# Mutating a minibinder against a Caulobacter DUF7673 protein

The target was a DUF7673 domain-containing protein from Caulobacter. The site examined was a mostly helical surface with adjoining loops, mixing aromatic, aliphatic and polar side chains.

Target sequence: MCVIARDLNESDSAMPMDEETQIALSRLVALAMDDTGASKAAADFLLAWWNAGDLGGFDLTQLWLLDDLAAGDMIQVFAFVARNNVYPDVVMDRAEIEALVRRWRPDQALAD

Starting minibinder, 65 residues: MEETKRDEFKEIFKEQVRKAIEGEEPSKRQLSIILQFLEVLIEIDPDDEEARAAMARVKKKLAES

Folding the sequences together gives this model.
Amino acid sequence: MCVIARDLNESDSAMPMDEETQIALSRLVALAMDDTGASKAAADFLLAWWNAGDLGGFDLTQLWLLDDLAAGDMIQVFAFVARNNVYPDVVMDRAEIEALVRRWRPDQALAD
Amino acid sequence: MEETKRDEFKEIFKEQVRKAIEGEEPSKRQLSIILQFLEVLIEIDPDDEEARAAMARVKKKLAES
């Protein structure tokens, strides 16, 4: 019996991020590297996802600094985080996470 | 094992939502954004009574505004 079609069956325990959400995450990361209030809000969200205990939590009122497109991107990434039991290093480069820490949490980056 | 920290993040987020809708007068836009986050939480855990109660309160406030 030949396998006629081969699904890209990723592990059921660690679902790969769909392309639309990957694009939203990439936009959110790019925003987080800027220097506005919206940039800080995006960074706080991503760092809370990475390690809220050491890097600080996310204050929901920061959503009010985002325009509608950025808020939509954050909601899309939040939906992925809430549906899947993965940390950011599964779906984005470790170097991007470390850059966010250096930019927004320099005391934590130097302490390591 | 790492699931405990993930569950704590979700619980902290729910507490922040509760505080935001109880203590302030959120705008229609703010309530709509909060509602979208709550819809995600309930889809994942339909038995989450805190999220359902928060959603009911947000929907009531939207109907009043």

All structures and changes in binding were computed, and none was measured experimentally. Each mutant was made from the running best and compared with it.

## V to I at position 40

Binder V40, in helix 2, had no assignable contacts because the starting design could not be placed reliably on the target. The mutation gave a predicted gain and became the running best. I40 lay against target F78 and A79, where its extra carbon probably improved the hydrophobic fit.

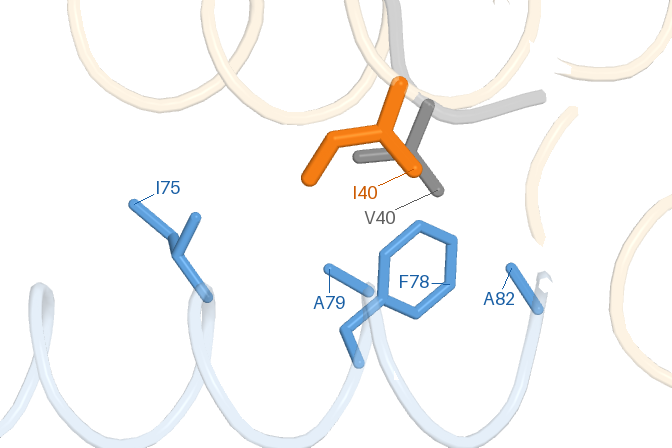
V to I at position 40, with the old side chain gray, the new one orange, and target I75, F78, A79 and A82 blue. These views use one predicted model apiece and draw its polar contacts as dashes; the text follows the consensus of the predictions, so the two can differ.

## E to L at position 3

Binder E3, in the N-terminal loop, made no lasting contact with the target. Leucine was predicted to be tolerated, without benefit, and was not kept. L3 also found no steady partner, which may explain the result, although binder K5 gained a hydrogen bond to the backbone of target W50.

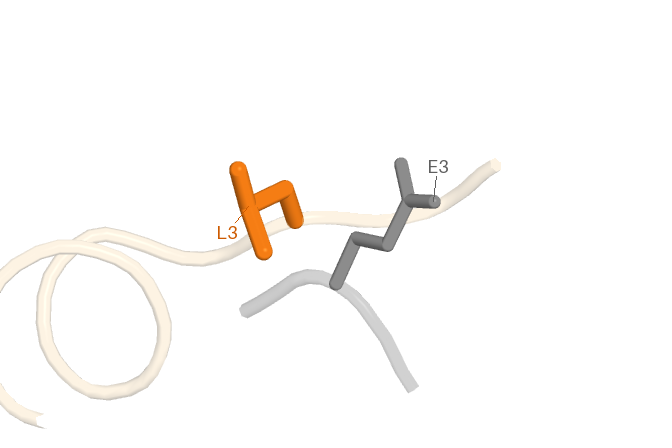
E to L at position 3, with no target residue near enough to draw.

## R to Q at position 6, R to I at position 29, Q to K at position 30

Binder R6, in helix 1, touched target A82 and R83. In helix 2, R29 formed a salt bridge with target D68 and a hydrogen bond to the L66 backbone, while Q30 rested on target W64. The mutant was predicted to bind more weakly and was dropped. It had no dependable placement on the target. Isoleucine cannot reproduce the polar bonds of R29, a plausible cause, but the mutations were not separated.

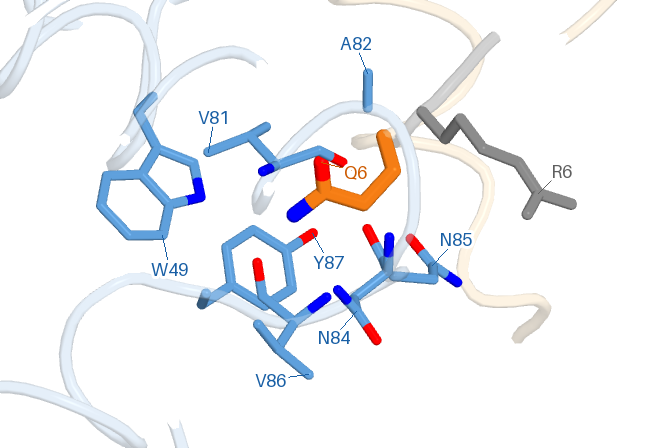
R to Q at position 6, overlaid on the earlier design's pose, near target V81, A82 and N85.

## Q to G at position 16

Binder Q16, in helix 1, lay on target L60 and hydrogen-bonded to the backbones of F58 and L60. Glycine was expected to enhance affinity and was carried forward. G16 only grazed L60, but binder I12 now reached target F58. Removing the side chain may have let the helix settle better against this target loop, outweighing the lost hydrogen bonds.

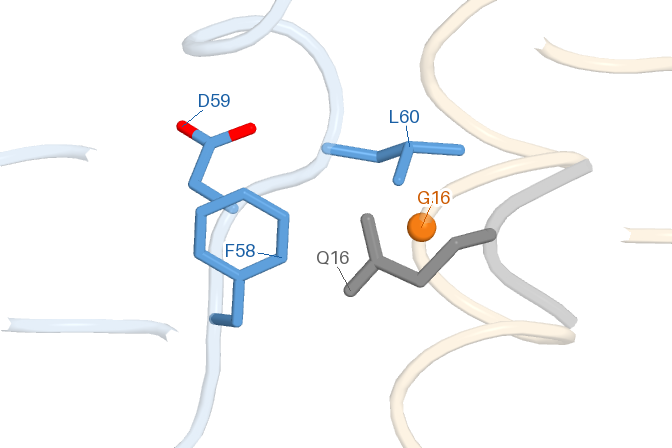
Q to G at position 16, beside target F58, D59 and L60.

## E to H at position 2, R to L at position 6, Q to M at position 30

Binder loop residue E2 brushed target Y87, R6 touched target A82 and N85, and Q30 met target W64. Predicted binding was essentially unchanged, so the running best stood. H2 made a backbone hydrogen bond to target Y87, L6 contacted target N85 and Y87, and M30 spread across target L60, L63 and W64. The added contacts brought no net benefit, perhaps because gains and losses cancelled.

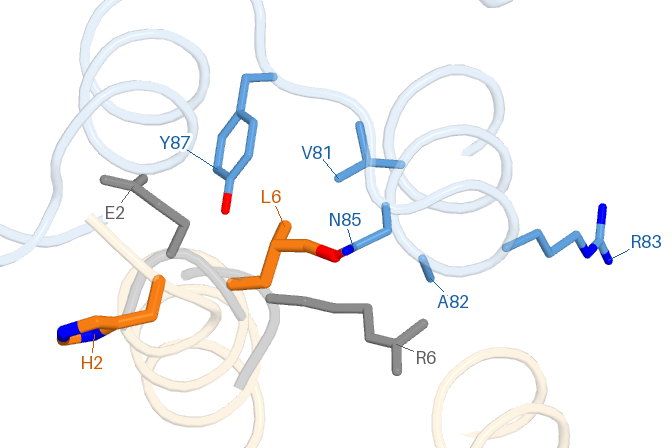
R to L at position 6 and E to H at position 2, near target A82, N85 and Y87.

## K to P at position 5, L to I at position 41

Binder K5, in helix 1, leaned on target Y87, and L41, in helix 2, on target F78. The pair was predicted to be advantageous, and both were kept. P5 fitted against target N85, V86 and Y87, I41 retained target F78, and binder R6 gained target V81. Proline often suits the start of a helix and may have presented a rigid surface to the target loop, though neither mutation was tested alone.

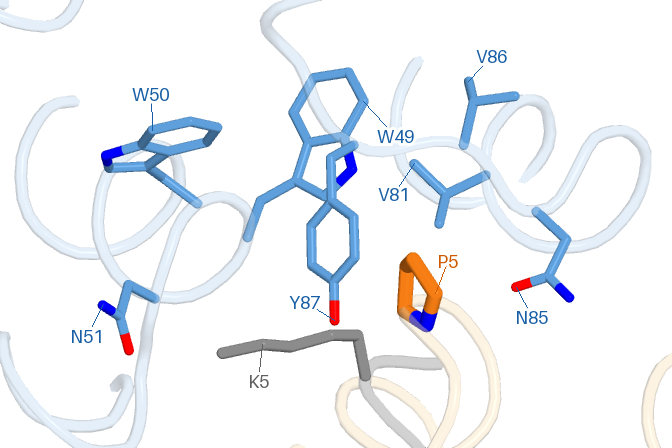
K to P at position 5, near target W49, N85, V86 and Y87.

## E to Q at position 8, G to P at position 16, I to V at position 40

In binder helix 1, E8 skimmed target Y87 and G16 skimmed target L60, while I40 sat on target F78 and A79. The result was a predicted loss, and the mutant was set aside. Q8 made only glancing contacts, P16 pressed on L60, and V40 kept the same partners. Binder I12 traded target F58 for A48, F37 gained target L60, and R6 lost target V81. Proline may have strained the helix, and valine reversed an earlier predicted gain, so either could have contributed.

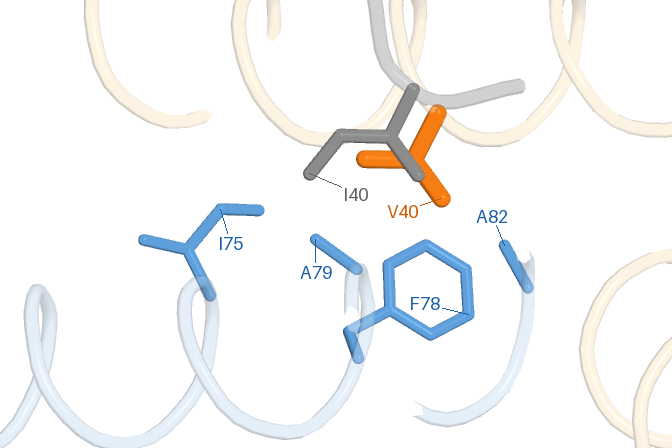
I to V at position 40, facing target I75, F78, A79 and A82.

## I to M at position 12

Binder I12, in helix 1, contacted target F58. This mutant was predicted to bind more tightly and became the running best. M12 reached target A48 and G57 as well as F58, while binder F37 gained target L60 and I44 gained target F78. The longer, flexible side chain probably followed this surface better than branched isoleucine.

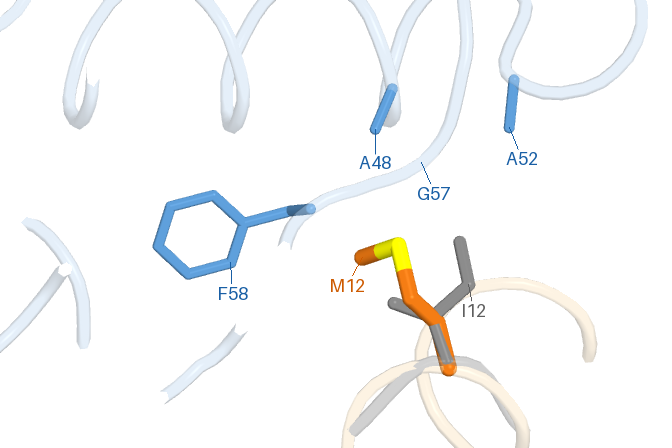
I to M at position 12, among target A48, A52, G57 and F58.

## R to S at position 6

Binder R6 lay along target V81, A82 and N85, hydrogen-bonding to the A82 backbone and, through its own backbone, to N85. Serine was expected to reduce affinity and was not retained. S6 added a hydrogen bond to N85 but lost the V81 contact and the bond to A82. Binder I33, F37 and I44 also lost contacts. Serine was probably too short to cover this patch.

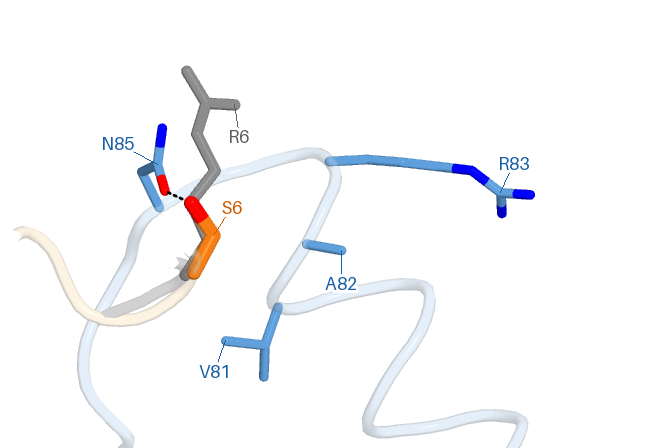
R to S at position 6, beside target V81, A82, R83 and N85.

## F to M at position 13

Binder F13, in helix 1, nestled among target F45, F58, L60 and F78. The mutation was predicted to be neutral, and F13 stayed. M13 met the same residues, suggesting that hydrophobic bulk mattered more here than an aromatic ring.

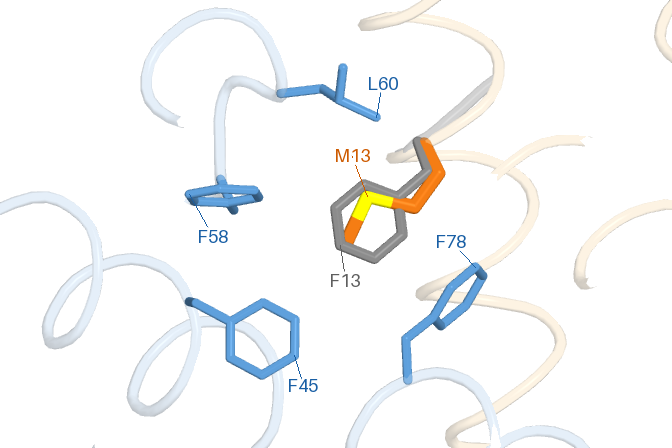
F to M at position 13, among target F45, F58, L60 and F78.

## A to P at position 20

Binder A20, in helix 1, lightly touched target T61 and W64. A large predicted loss followed, and the mutant was discarded. P20 rested on W64, but binder R6, F37 and I44 lost target V81, L60 and F78, respectively. Lacking a backbone amide hydrogen, proline probably distorted the helix this far from its start.

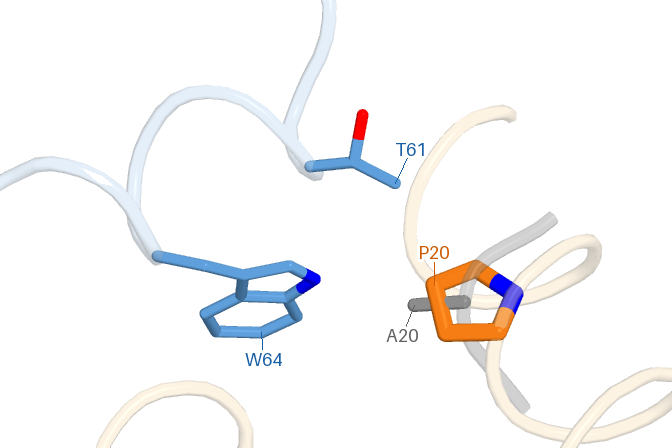
A to P at position 20, next to target T61 and W64.

## I to D at position 40

Binder I40 covered target F78 and A79. Aspartate was predicted to be damaging and was not kept. D40 had the same neighbours, but the salt bridge from binder E43 to target R83 disappeared, as did contacts from binder F37 and I44. Placing a charge against a nonpolar patch was the likely cost.

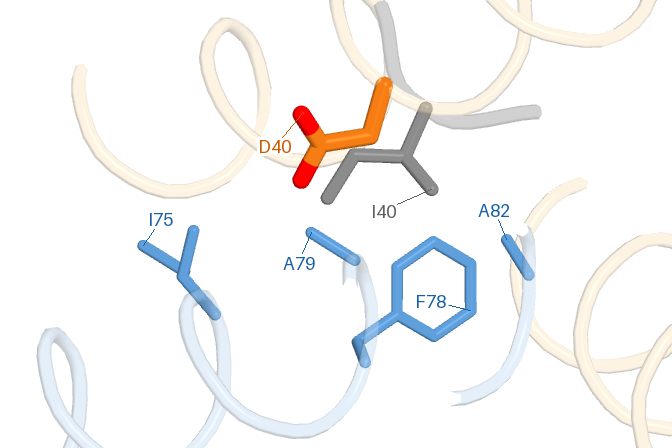
I to D at position 40, facing target I75, F78, A79 and A82.

## P to Y at position 5

Binder P5 sat against target N85, V86 and Y87. The mutant was predicted to bind far more weakly, so proline remained. Y5 touched target W49, V86 and Y87 but left N85. Binder T4 lost its hydrogen bond to that asparagine, and R6 and I44 also lost contacts. The bulky ring may have displaced this end of helix 1.

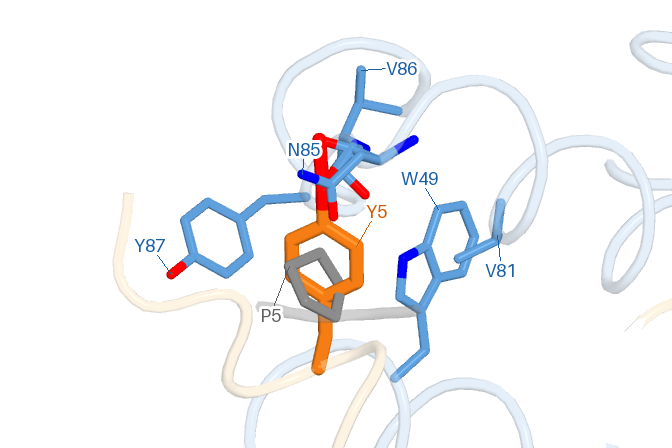
P to Y at position 5, near target W49, N85, V86 and Y87.

## R to Y at position 6, V to N at position 17, I to V at position 41

Binder R6 engaged target V81, A82 and N85, V17 in helix 1 grazed target L60, and I41 met target F78. Together the mutations gave a predicted loss and were dropped. Y6 reached F78 but lacked the hydrogen bond to A82, N17 put a polar group against L60, and V41 stayed on F78. Binder I44 shifted from target F78 to R83, and I33 lost target W64. Poorer hydrophobic packing may have been responsible, though no single mutation could be blamed.

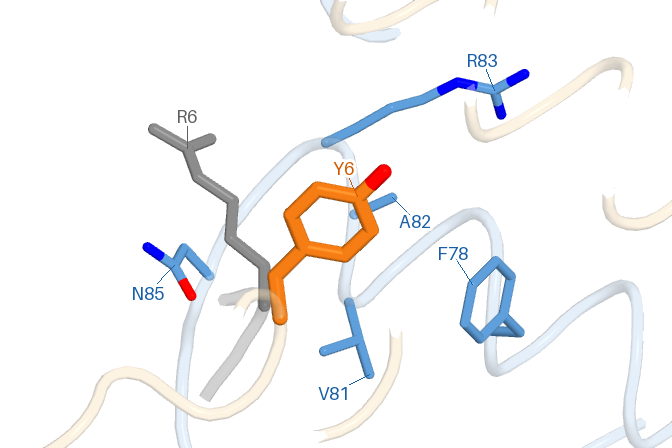
R to Y at position 6, beside target F78, V81, A82 and N85.

## T to G at position 4, F to M at position 9, F to I at position 37

Binder loop residue T4 hydrogen-bonded to target N85. F9, in helix 1, contacted target F45, A48, W49, F78 and V81, and F37, in helix 2, contacted target L60, L63, M74, I75 and F78. The combination produced a large predicted gain and became the running best.

G4 only brushed target N85 and Y87, M9 kept all the earlier partners except A48, and I37 kept just L60. Binder P5 gained target W49, and M12 exchanged target F58 for A52. These contacts did not explain the gain. Smaller side chains may have eased crowding, but their separate effects were unknown.

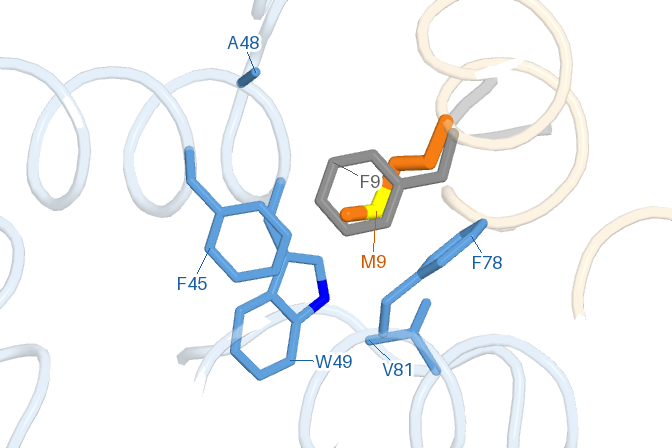
F to M at position 9, among target F45, A48, W49, F78 and V81.

## I to K at position 40

Binder I40 now lay on target I75, F78 and A79. Lysine was expected to reduce affinity sharply and was rejected. K40 touched the same residues, and binder I37 gained target I75. As with aspartate, the likely penalty came from shielding a charge from water on a hydrophobic surface.

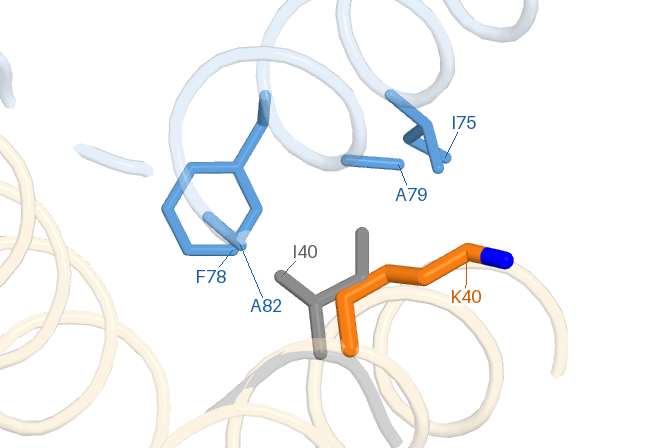
I to K at position 40, facing target I75, F78, A79 and A82.

## The overall best design

The best design carried G4, P5, M9, M12, G16, I37, I40 and I41. It had a confidently modelled interface and was predicted to bind far more tightly than the start.

Final sequence: MEEGPRDEMKEMFKEGVRKAIEGEEPSKRQLSIILQILEIIIEIDPDDEEARAAMARVKKKLAES

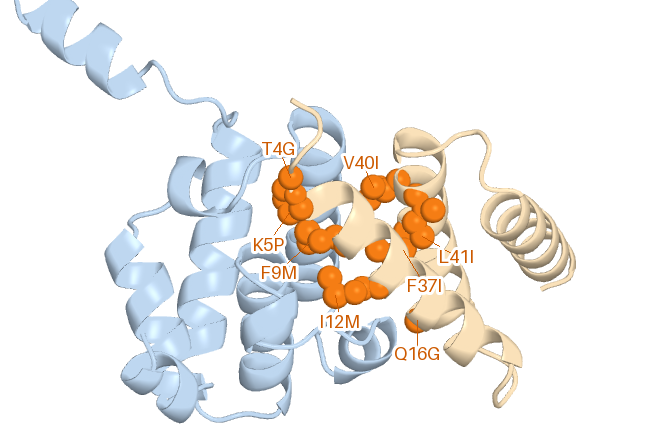
The final complex, with the target pale blue, the binder pale orange, and side chains that differ from the start as orange spheres.

## What this target wants from a binder

The predictions favored a hydrophobic centre built from two binder helices. In helix 1, M9 and F13 covered the patch around target F45 and F78, with methionine also tolerated at 13, and flexible M12 reached target A48 and G57. In helix 2, Q30, I33 and I34 met target W64, I37 met target L60, and I40, I41 and I44 surrounded target F78.

At the edges, the favored design had compact P5 against the target's N85 to Y87 loop, long R6 along target V81 and A82, and glycine at 16. Salt bridges joined binder R29 to target D68 and binder E43 to target R83, though neither was tested alone.

The predictions argued against either charge at binder position 40, tyrosine at 5, serine at 6 and proline at 20. They favored side chains that fitted the surface, and extra contacts alone did not ensure a predicted gain.